The binder covers a mixed surface on a bacterial histidine kinase, where a helix, several strands and their neighboring loops present hydrophobic side chains among arginines and an aspartate. The binder itself is a 64-residue miniprotein of three helices, with helix 2 making most of the starting contacts.

Target sequence: MDEASIAAAILSGPDAIIAADRDGVVTFWNAGAQRIFGFTAEQAVGESLDLIIPERLRARHWAGWKQVMATGQSRYGTGDLLAVPALRQDGTRISVEFTIHPLRDENGDMAGFAATLRDVTARFEETRQLRRQLAALS

Starting binder sequence: PTKEEYVEELMRRARKLIDEGDLDEDERALAVYAYMDLKILGGNASDEFLDEIEEQIDEFEAQQ

A model of the two together, with the target as the first chain:
């Protein structure tokens, strides 16, 4: 079994996977990403990640992105997955968890990020509802 | 405290807001972005960037 065969299976599998270049322009968008966000690869590839980021959150997102690209450093490892809001093509807000992986070119220089994503909207809403109910009983 | 210790303290404060704070959805997301940026960058973040993150955290803590 070779790594190329494993990668092909994962990239074509049910999990949402996207990639973007140093400028945050989408370079890869699989069927899983189409399922959770609504955009086809044809619609998403070549577009800014802004297409899935709520407007109020964009400035903070890009400030962090700029810092990571400027330093070329990423300490992101295994650990906590935290949900953030994202937008579907129809404007619906969803909650996604994601793991980010640096992409490096042949020289080892930062070329962008790949991400695996999960739509956790139902779980996120249930957790927030329970926390609000508990706070109301205080 | 070292810069790394400062970053770790900011991460702890942000995580408390995320887990326990009374924040709306966008405010919580901003706290999550702050936490993730701190985790990814650690001591490599510029001082100006860390000051901006702490200002955001201060604002959310004051709302509690």
């Amino acid at each position: 079994m070779d790594e190329a065969s494993i990668a092909a299976a994962i990239l074509s599998g049910p999990d949402a996977i996207i990639a973007a270049d140093r400028d945050g322009v989408v370079t890869f968008w699989n069927a899983g990403a189409q399922r959770i966000f609504g955009f086809t690869a044809e619609q998403a590839v070549g577009e800014s990640l802004d297409l899935i980021i709520p407007e109020r959150l964009r400035a903070r997102h890009w400030a962090g992105w700029k810092q990571v690209m400027a330093t070329g450093q990423s300490r992101y490892g295994t650990g906590d997955l935290l949900a953030v809001p994202a937008l579907r093509q129809d404007g619906t807000r969803i909650s996604v968890e994601f793991t980010i992986h640096p992409l490096r070119d042949e020289n080892g220089d930062m070329a962008g990020f790949a991400a695996t994503l999960r739509d956790v909207t139902a779980r996120f809403e249930e957790t927030r509802q329970l926390r609000r109910q508990l706070a109301a009983l205080s | 405290p070292t810069k790394e210790e400062y970053v770790e303290e900011l991460m702890r404060r942000a995580r408390k807001l995320i887990d326990e704070g009374d924040l709306d959805e966008d405010e919580r997301a901003l706290a999550v972005y702050a936490y993730m940026d701190l985790k990814i960058l650690g001591g490599n973040a510029s001082d100006e960037f860390l000051d901006e993150i702490e200002e955001q955290i201060d604002e959310f803590e004051a709302q509690q």

Every structure and outcome here is a computed prediction, with no laboratory measurement behind it. Each variant is compared with the parent sequence, meaning the best design so far. Residues belong to the binder unless marked as the target's.

The first variant makes two substitutions in helix 2, L30F and Y35W. L30 rests against target L57 and R60, while Y35 lies on target L82 and hydrogen-bonds to target D80. Predicted binding comes out about equal to that of the parent sequence, which stays. F30 keeps the leucine's partners, and W35 trades the hydrogen bond for packing. Both sites seem to have room for a larger aromatic side chain.

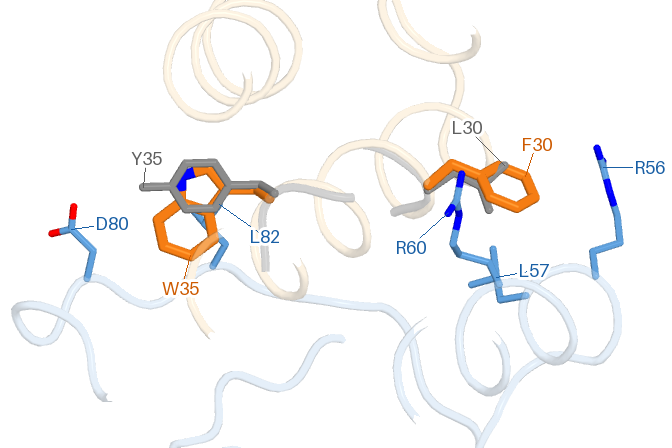
L30F and Y35W near target L57, R60, D80 and L82, with old side chains gray, new ones orange and target residues blue. These views use one predicted model apiece and draw its polar contacts as dashes; the text follows the consensus of the predictions, so the two can differ.

L30Y and Y35H revisit those sites, joined by M36Y, whose methionine touches target F98. I'd call this set neutral for predicted binding, and it is not kept. Y30 and Y36 hydrogen-bond to the target backbone at R56 and L82 respectively, while H35 lacks the bond to target D80. New hydrogen bonds may only repay the cost of displacing water.

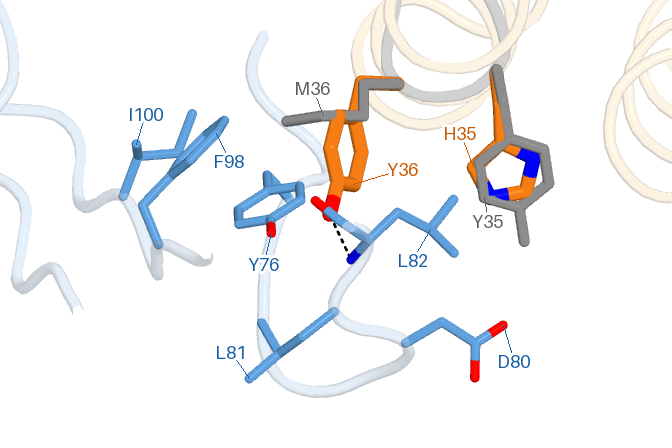
M36Y and Y35H among target Y76, D80, L82 and F98.

E4L replaces a helix 1 glutamate salt-bridged to target R75, and E27K reverses a helix 2 charge that grazes target R56. Of parent and variant, neither is predicted to bind better, so the parent stays. L4 hardly reaches the arginine and K27 has no steady partner, suggesting that this salt bridge contributes little.

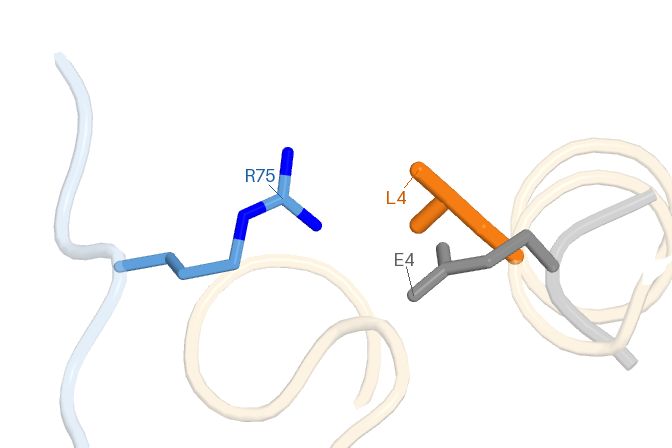
E4L beside target R75.

R15M alters a helix 1 arginine paired with target D80, and A29F enlarges a helix 2 alanine lying against target L57 and P85. The variant is expected to lose a great deal of affinity and is dropped. M15 meets target L82 and F29 extends to target R93, but target D80 loses its bonds to both R15 and Y35. Those losses, crowding by the ring, or both could be responsible.

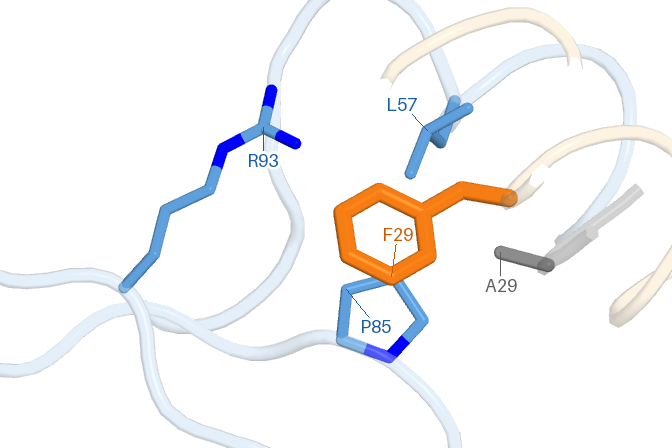
A29F with target L57, P85 and R93.

I40V and L41R change the end of helix 2. I40 contacts target V68, S74 and Y76 and shares a backbone hydrogen bond with target R75; L41 covers target Q67 and V68. In short, predicted binding is worse, and the parent stands. The backbone bond disappears, neither new residue reaches target V68, and M36 leaves target F98. This end probably needs more hydrophobic reach to stay seated.

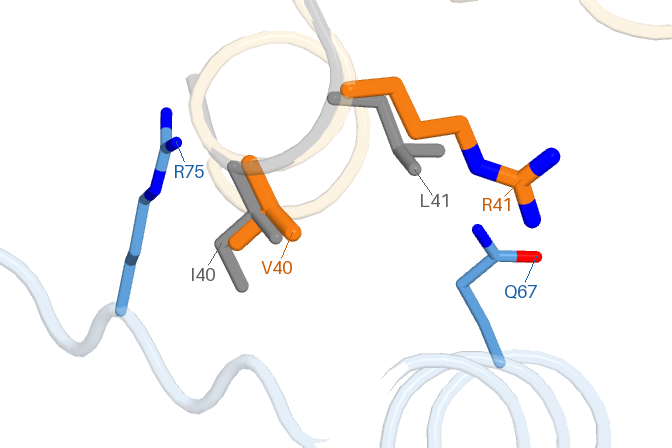
I40V and L41R near target Q67 and R75, with the old binder laid onto the new pose.

L30M replaces the leucine on target L57 and R60. It comes with D37G in helix 2, close to target R60 and G64, and G42S in the following loop, close to target R75. Computed binding comes out weaker than for the parent, which is retained. M30 touches target R56 in place of R60, and the other two gain nothing. Glycine may also destabilize the helix, but the effects cannot be separated.

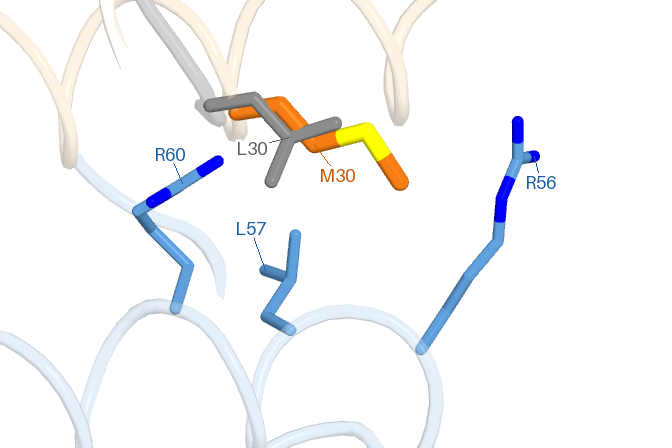
L30M beside target R56, L57 and R60.

G43Y changes a loop glycine that brushes target R75, and E52D shortens a helix 3 glutamate with no steady partner. I'd call the pair neutral in the prediction, and it is set aside. Y43 only skims the same arginine, and D52 just reaches target R60, so the interface is little changed.

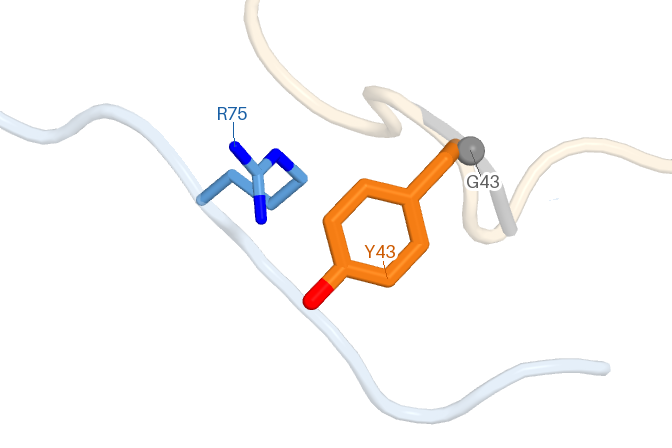
G43Y next to target R75.

R28E, A29G and I40M all fall in helix 2. R28 sits near the like charge of target R131, A29 meets target L57 and P85, and I40 lies on target V68, S74 and Y76. Of the two designs, the better predicted binder is the variant, which becomes the parent sequence. E28 contacts target F124 and pairs with target R128, while M40 keeps the backbone bond and reaches target I100. Relieved repulsion, deeper packing and a closer approach at G29 are all plausible causes.

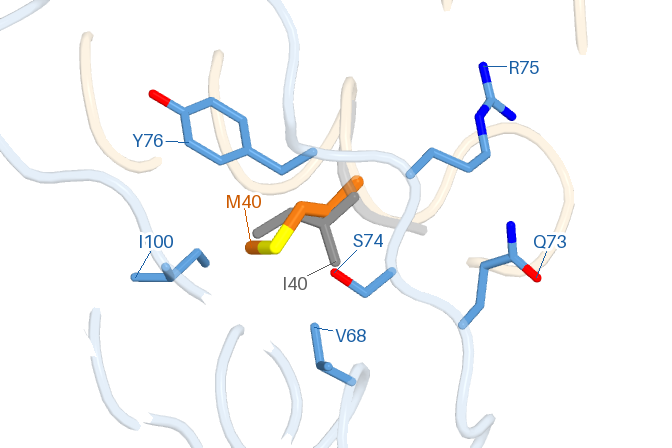
I40M among target V68, R75, Y76 and I100.

L23K replaces a loop residue whose backbone hydrogen-bonds to target R128, and G29R replaces the glycine that just skims target L57, V84 and P85. The variant is predicted to suffer a large loss of affinity and is discarded. K23 has no steady contact. R29 makes many, including hydrogen bonds to target A83 and S95, but D24, E25 and D26 each lose one. The arginine probably wedges this end of the helix away.

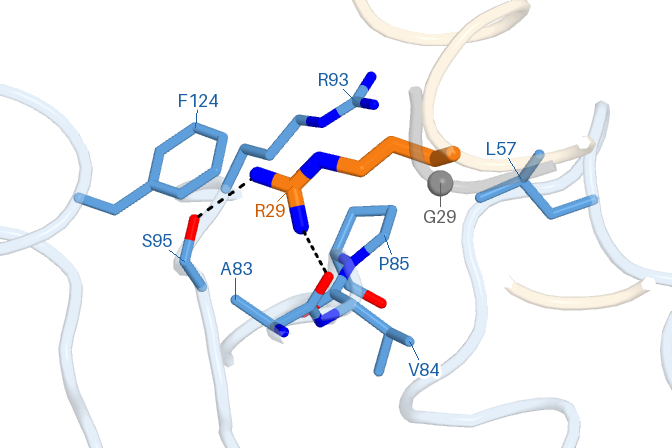
G29R with target A83, V84, P85, S95 and F124.

D26I, M36K and M40R span helix 2. D26 forms salt bridges with target R56 and R93, M36 touches target Y76 and F98, and M40 touches target V68, Y76 and I100. The short version is no likely change in modelled binding, so the parent remains. I26 swaps salt bridges for packing, K36 hydrogen-bonds to the target backbone at D80 and L82, and R40 preserves the backbone bond to target R75. Gains and losses may cancel.

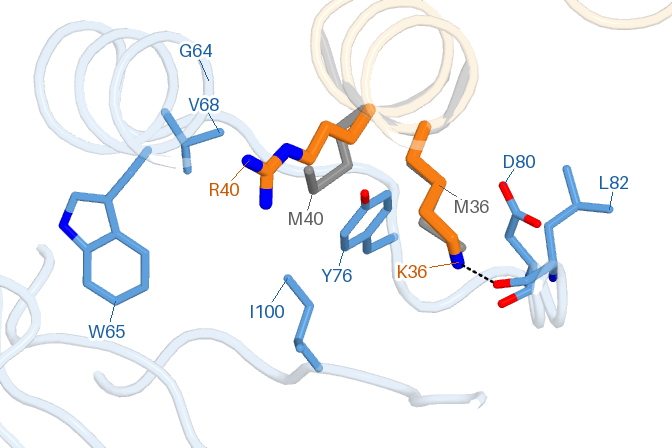
M40R and M36K among target V68, Y76, D80, L82 and I100.

E4D and D19L alter helix 1 residues that have little or no target contact in this parent. They accompany F49I in helix 3, where the ring covers target A63, G64 and Q67. Predicted binding comes out weaker, and none is kept. I49 touches target R60 and Q67 but leaves the alanine and glycine. A broad ring likely suits that flat stretch of helix better than a branched chain.

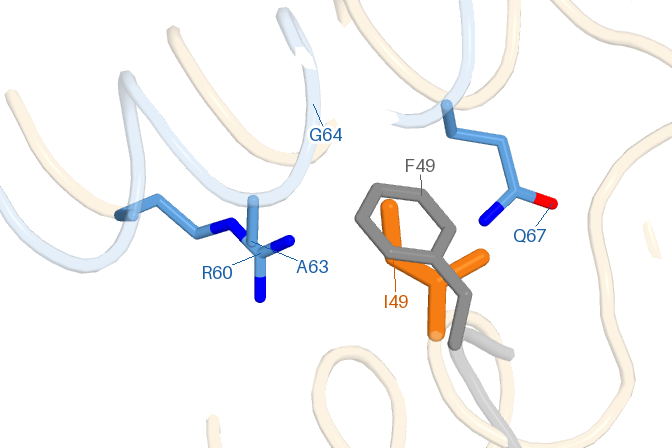
F49I against target R60, A63, G64 and Q67.

D24M, D26H and E27M remove three acids around the start of helix 2. D24 pairs with target R56, D26 with target R56 and R93, and E27 makes only glancing contact. I'd call this a predicted loss for binding, and the parent stays. H26 hydrogen-bonds to target R56, but the salt bridges are gone and neither methionine finds a steady partner. This basic patch probably favors some negative charge nearby.

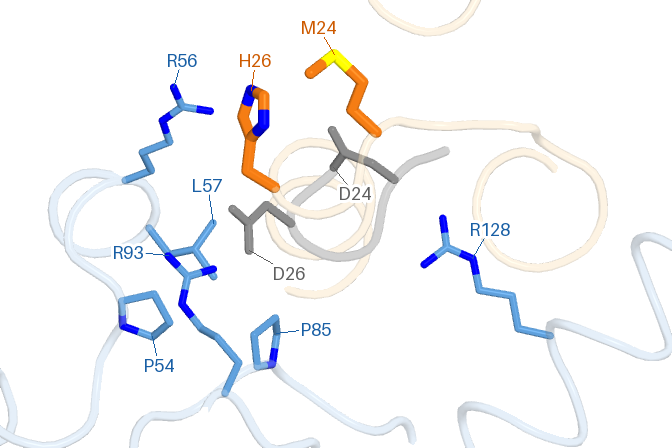
D26H and D24M near target R56, L57, R93 and R128.

D24Y replaces the same loop aspartate, Y33W enlarges a helix 2 tyrosine lying on target L57, R60, H61 and V84, and G42Q changes the glycine near target R75. Of parent and variant, the parent is expected to bind better and is kept. Y24 loses the salt bridge, W33 exchanges target L57 for F98, and Q42 adds nothing. The lost charge pair or the bulkier ring could account for the result.

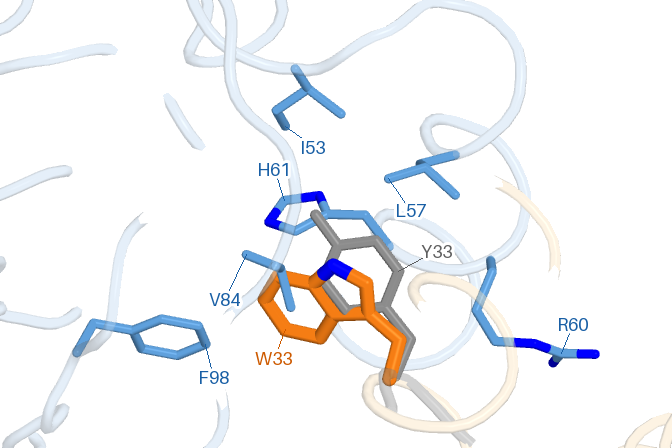
Y33W among target L57, R60, H61, V84 and F98.

Y33L puts a smaller residue at that site, together with E28R and E52S. E28 contacts target F124 and R128, and E52 scarcely reaches target R60. The variant is predicted to gain affinity and becomes the parent sequence. R28 hydrogen-bonds to the backbone of target A83, L33 keeps most of the tyrosine's partners, and S52 bonds to target R60 through both backbone and side chain. These new bonds may help. Since opposite charges at position 28 each appear in an improved design, charge alone is unlikely to govern that site.

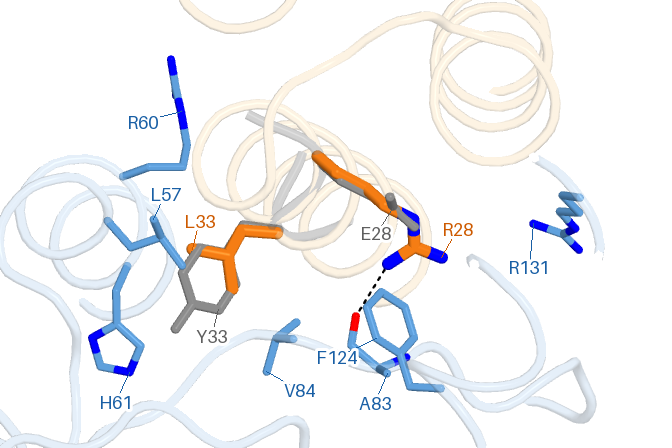
Y33L and E28R with target L57, R60, H61, A83 and F124.

D26M removes the acid paired with target R56 and R93, G29I adds bulk beside target L57 and P85, and A45H changes a loop residue grazing target Q67. In brief, predicted binding is far worse, and the variant is dropped. It cannot be placed reliably on the target, so no contacts explain the result. Crowding at position 29 would fit the earlier phenylalanine and arginine variants.

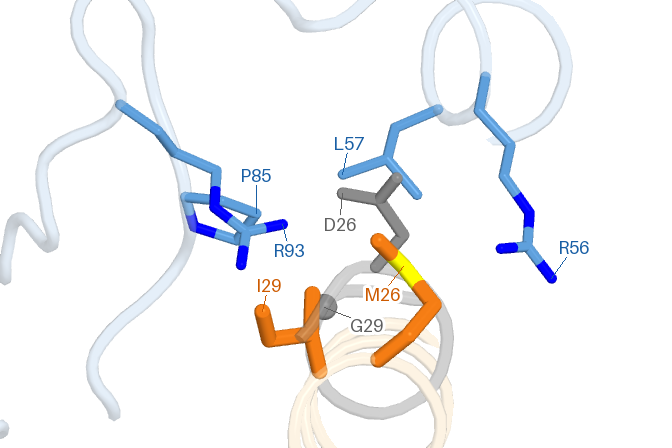
D26M and G29I with target R56, L57, P85 and R93.

S46K, F49V and S52T lie in helix 3 and the loop before it. S46 hydrogen-bonds to target Q67, F49 covers target A63, G64 and Q67, and S52 engages target R60. Modelled binding comes out weaker than for the parent, which stands. T52 keeps the serine's bonds, but K46 and V49 merely rest against target Q67. The likely costs are the lost bonds at position 46 and, again, the missing ring.

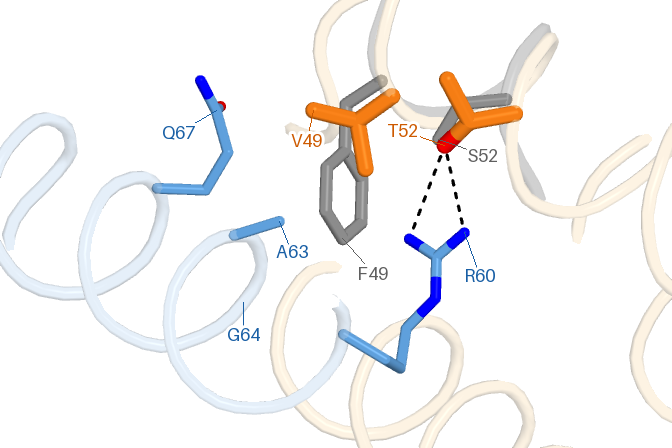
F49V and S52T beside target R60, A63, G64 and Q67.

E25N and D37S neutralize two helix 2 acids. E25 pairs with target R93 but also lies near target E125, and D37 brushes target R60 and G64. I'd call the pair a winner for predicted binding, and both are carried forward. The new residues touch the target only lightly, while Y35 regains its bond to target D80 and M40 reaches target F113. Relief of repulsion between the glutamates may outweigh the lost salt bridge.

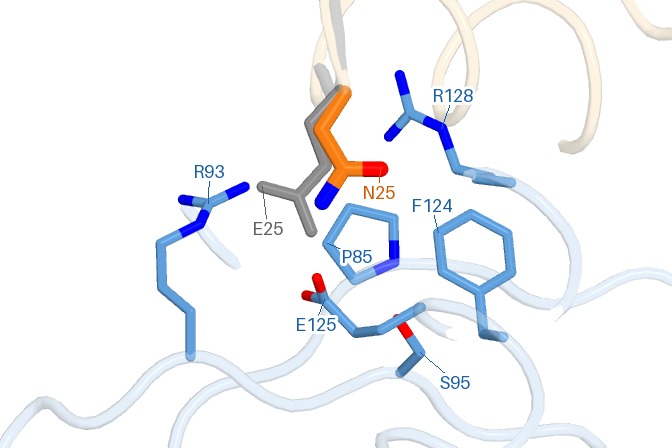
E25N near target R93, F124, E125 and R128.

G29A restores a methyl group where glycine skims target L57, V84 and P85, and D58E lengthens a helix 3 acid with no steady contact. Of the two designs, the better computed binder is the parent, which stays. A29 presses against target L57 and P85, while D24 loses target R56 and D26 leaves target L57. Because E58 still makes no steady contact, the methyl is the likelier cause.

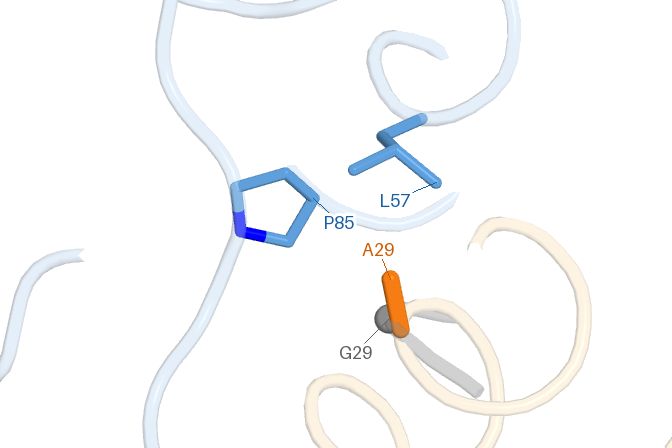
G29A beside target L57 and P85.

L23W and G42D change loop residues that graze target R128 and R75 respectively, and R28L replaces the arginine contacting target A83 and F124. The variant is expected to lose affinity and is not kept. W23 gains a backbone hydrogen bond to target R128 and D42 a salt bridge to target R75. L28 stays on target F124 but cannot bond to target A83, a loss that may outweigh those gains.

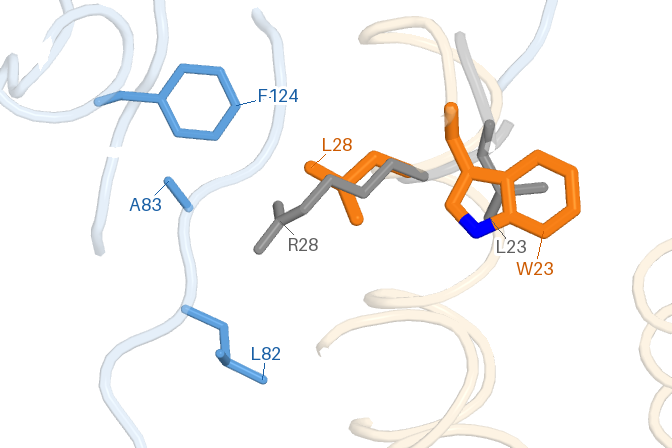
R28L and L23W with target L82, A83 and F124.

The best design overall carries E25N, A29G, Y33L, D37S, I40M and E52S, with position 28 back at arginine. It is predicted to bind far better than the starting design, and its interface is modelled with confidence.

Final binder sequence: PTKEEYVEELMRRARKLIDEGDLDNDERGLAVLAYMSLKMLGGNASDEFLDSIEEQIDEFEAQQ

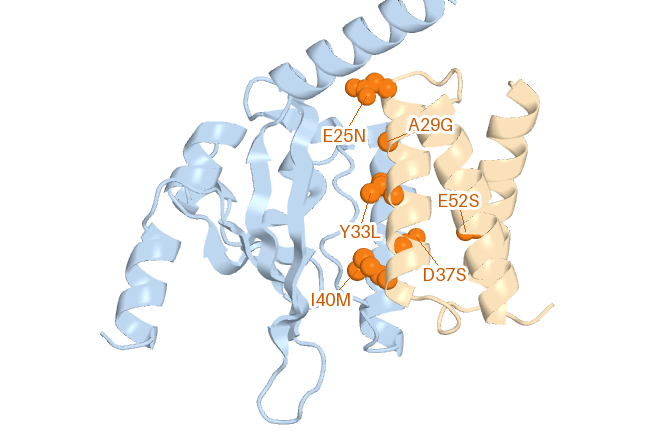
The final complex, with the target pale blue, the binder pale orange and side chains that differ from the start as orange spheres.

The predictions favor a hydrophobic face along helix 2: L30 and L33 on target L57 and R60, V32 on target L82 and V84, M36 on target F98, and M40 and L41 around target V68. Position 40 seems to want a long side chain, with its backbone bond to target R75 intact. Glycine is preferred at position 29, apparently because the helix passes so close to target L57 and P85. In helix 3, a ring at position 49 suits the flat patch at target A63 and G64.

Around this core, the favored polar residues complement their neighbors. D24 and D26 face target R56, with D26 also reaching target R93; R15, Y35 and K39 surround target D80; R28 bonds to the target backbone; and serines at positions 46 and 52 engage target Q67 and R60. Small neutral polar residues serve at positions 25 and 37.

Because the substitutions come in groups, these preferences are inferences. Positions 30, 35 and 36 appear to tolerate some variety. The predictions argue against shortening position 40 while charging position 41, replacing the ring at position 49 with a branched chain, removing the acids at positions 24, 26 and 27 together and, most consistently, adding bulk at position 29.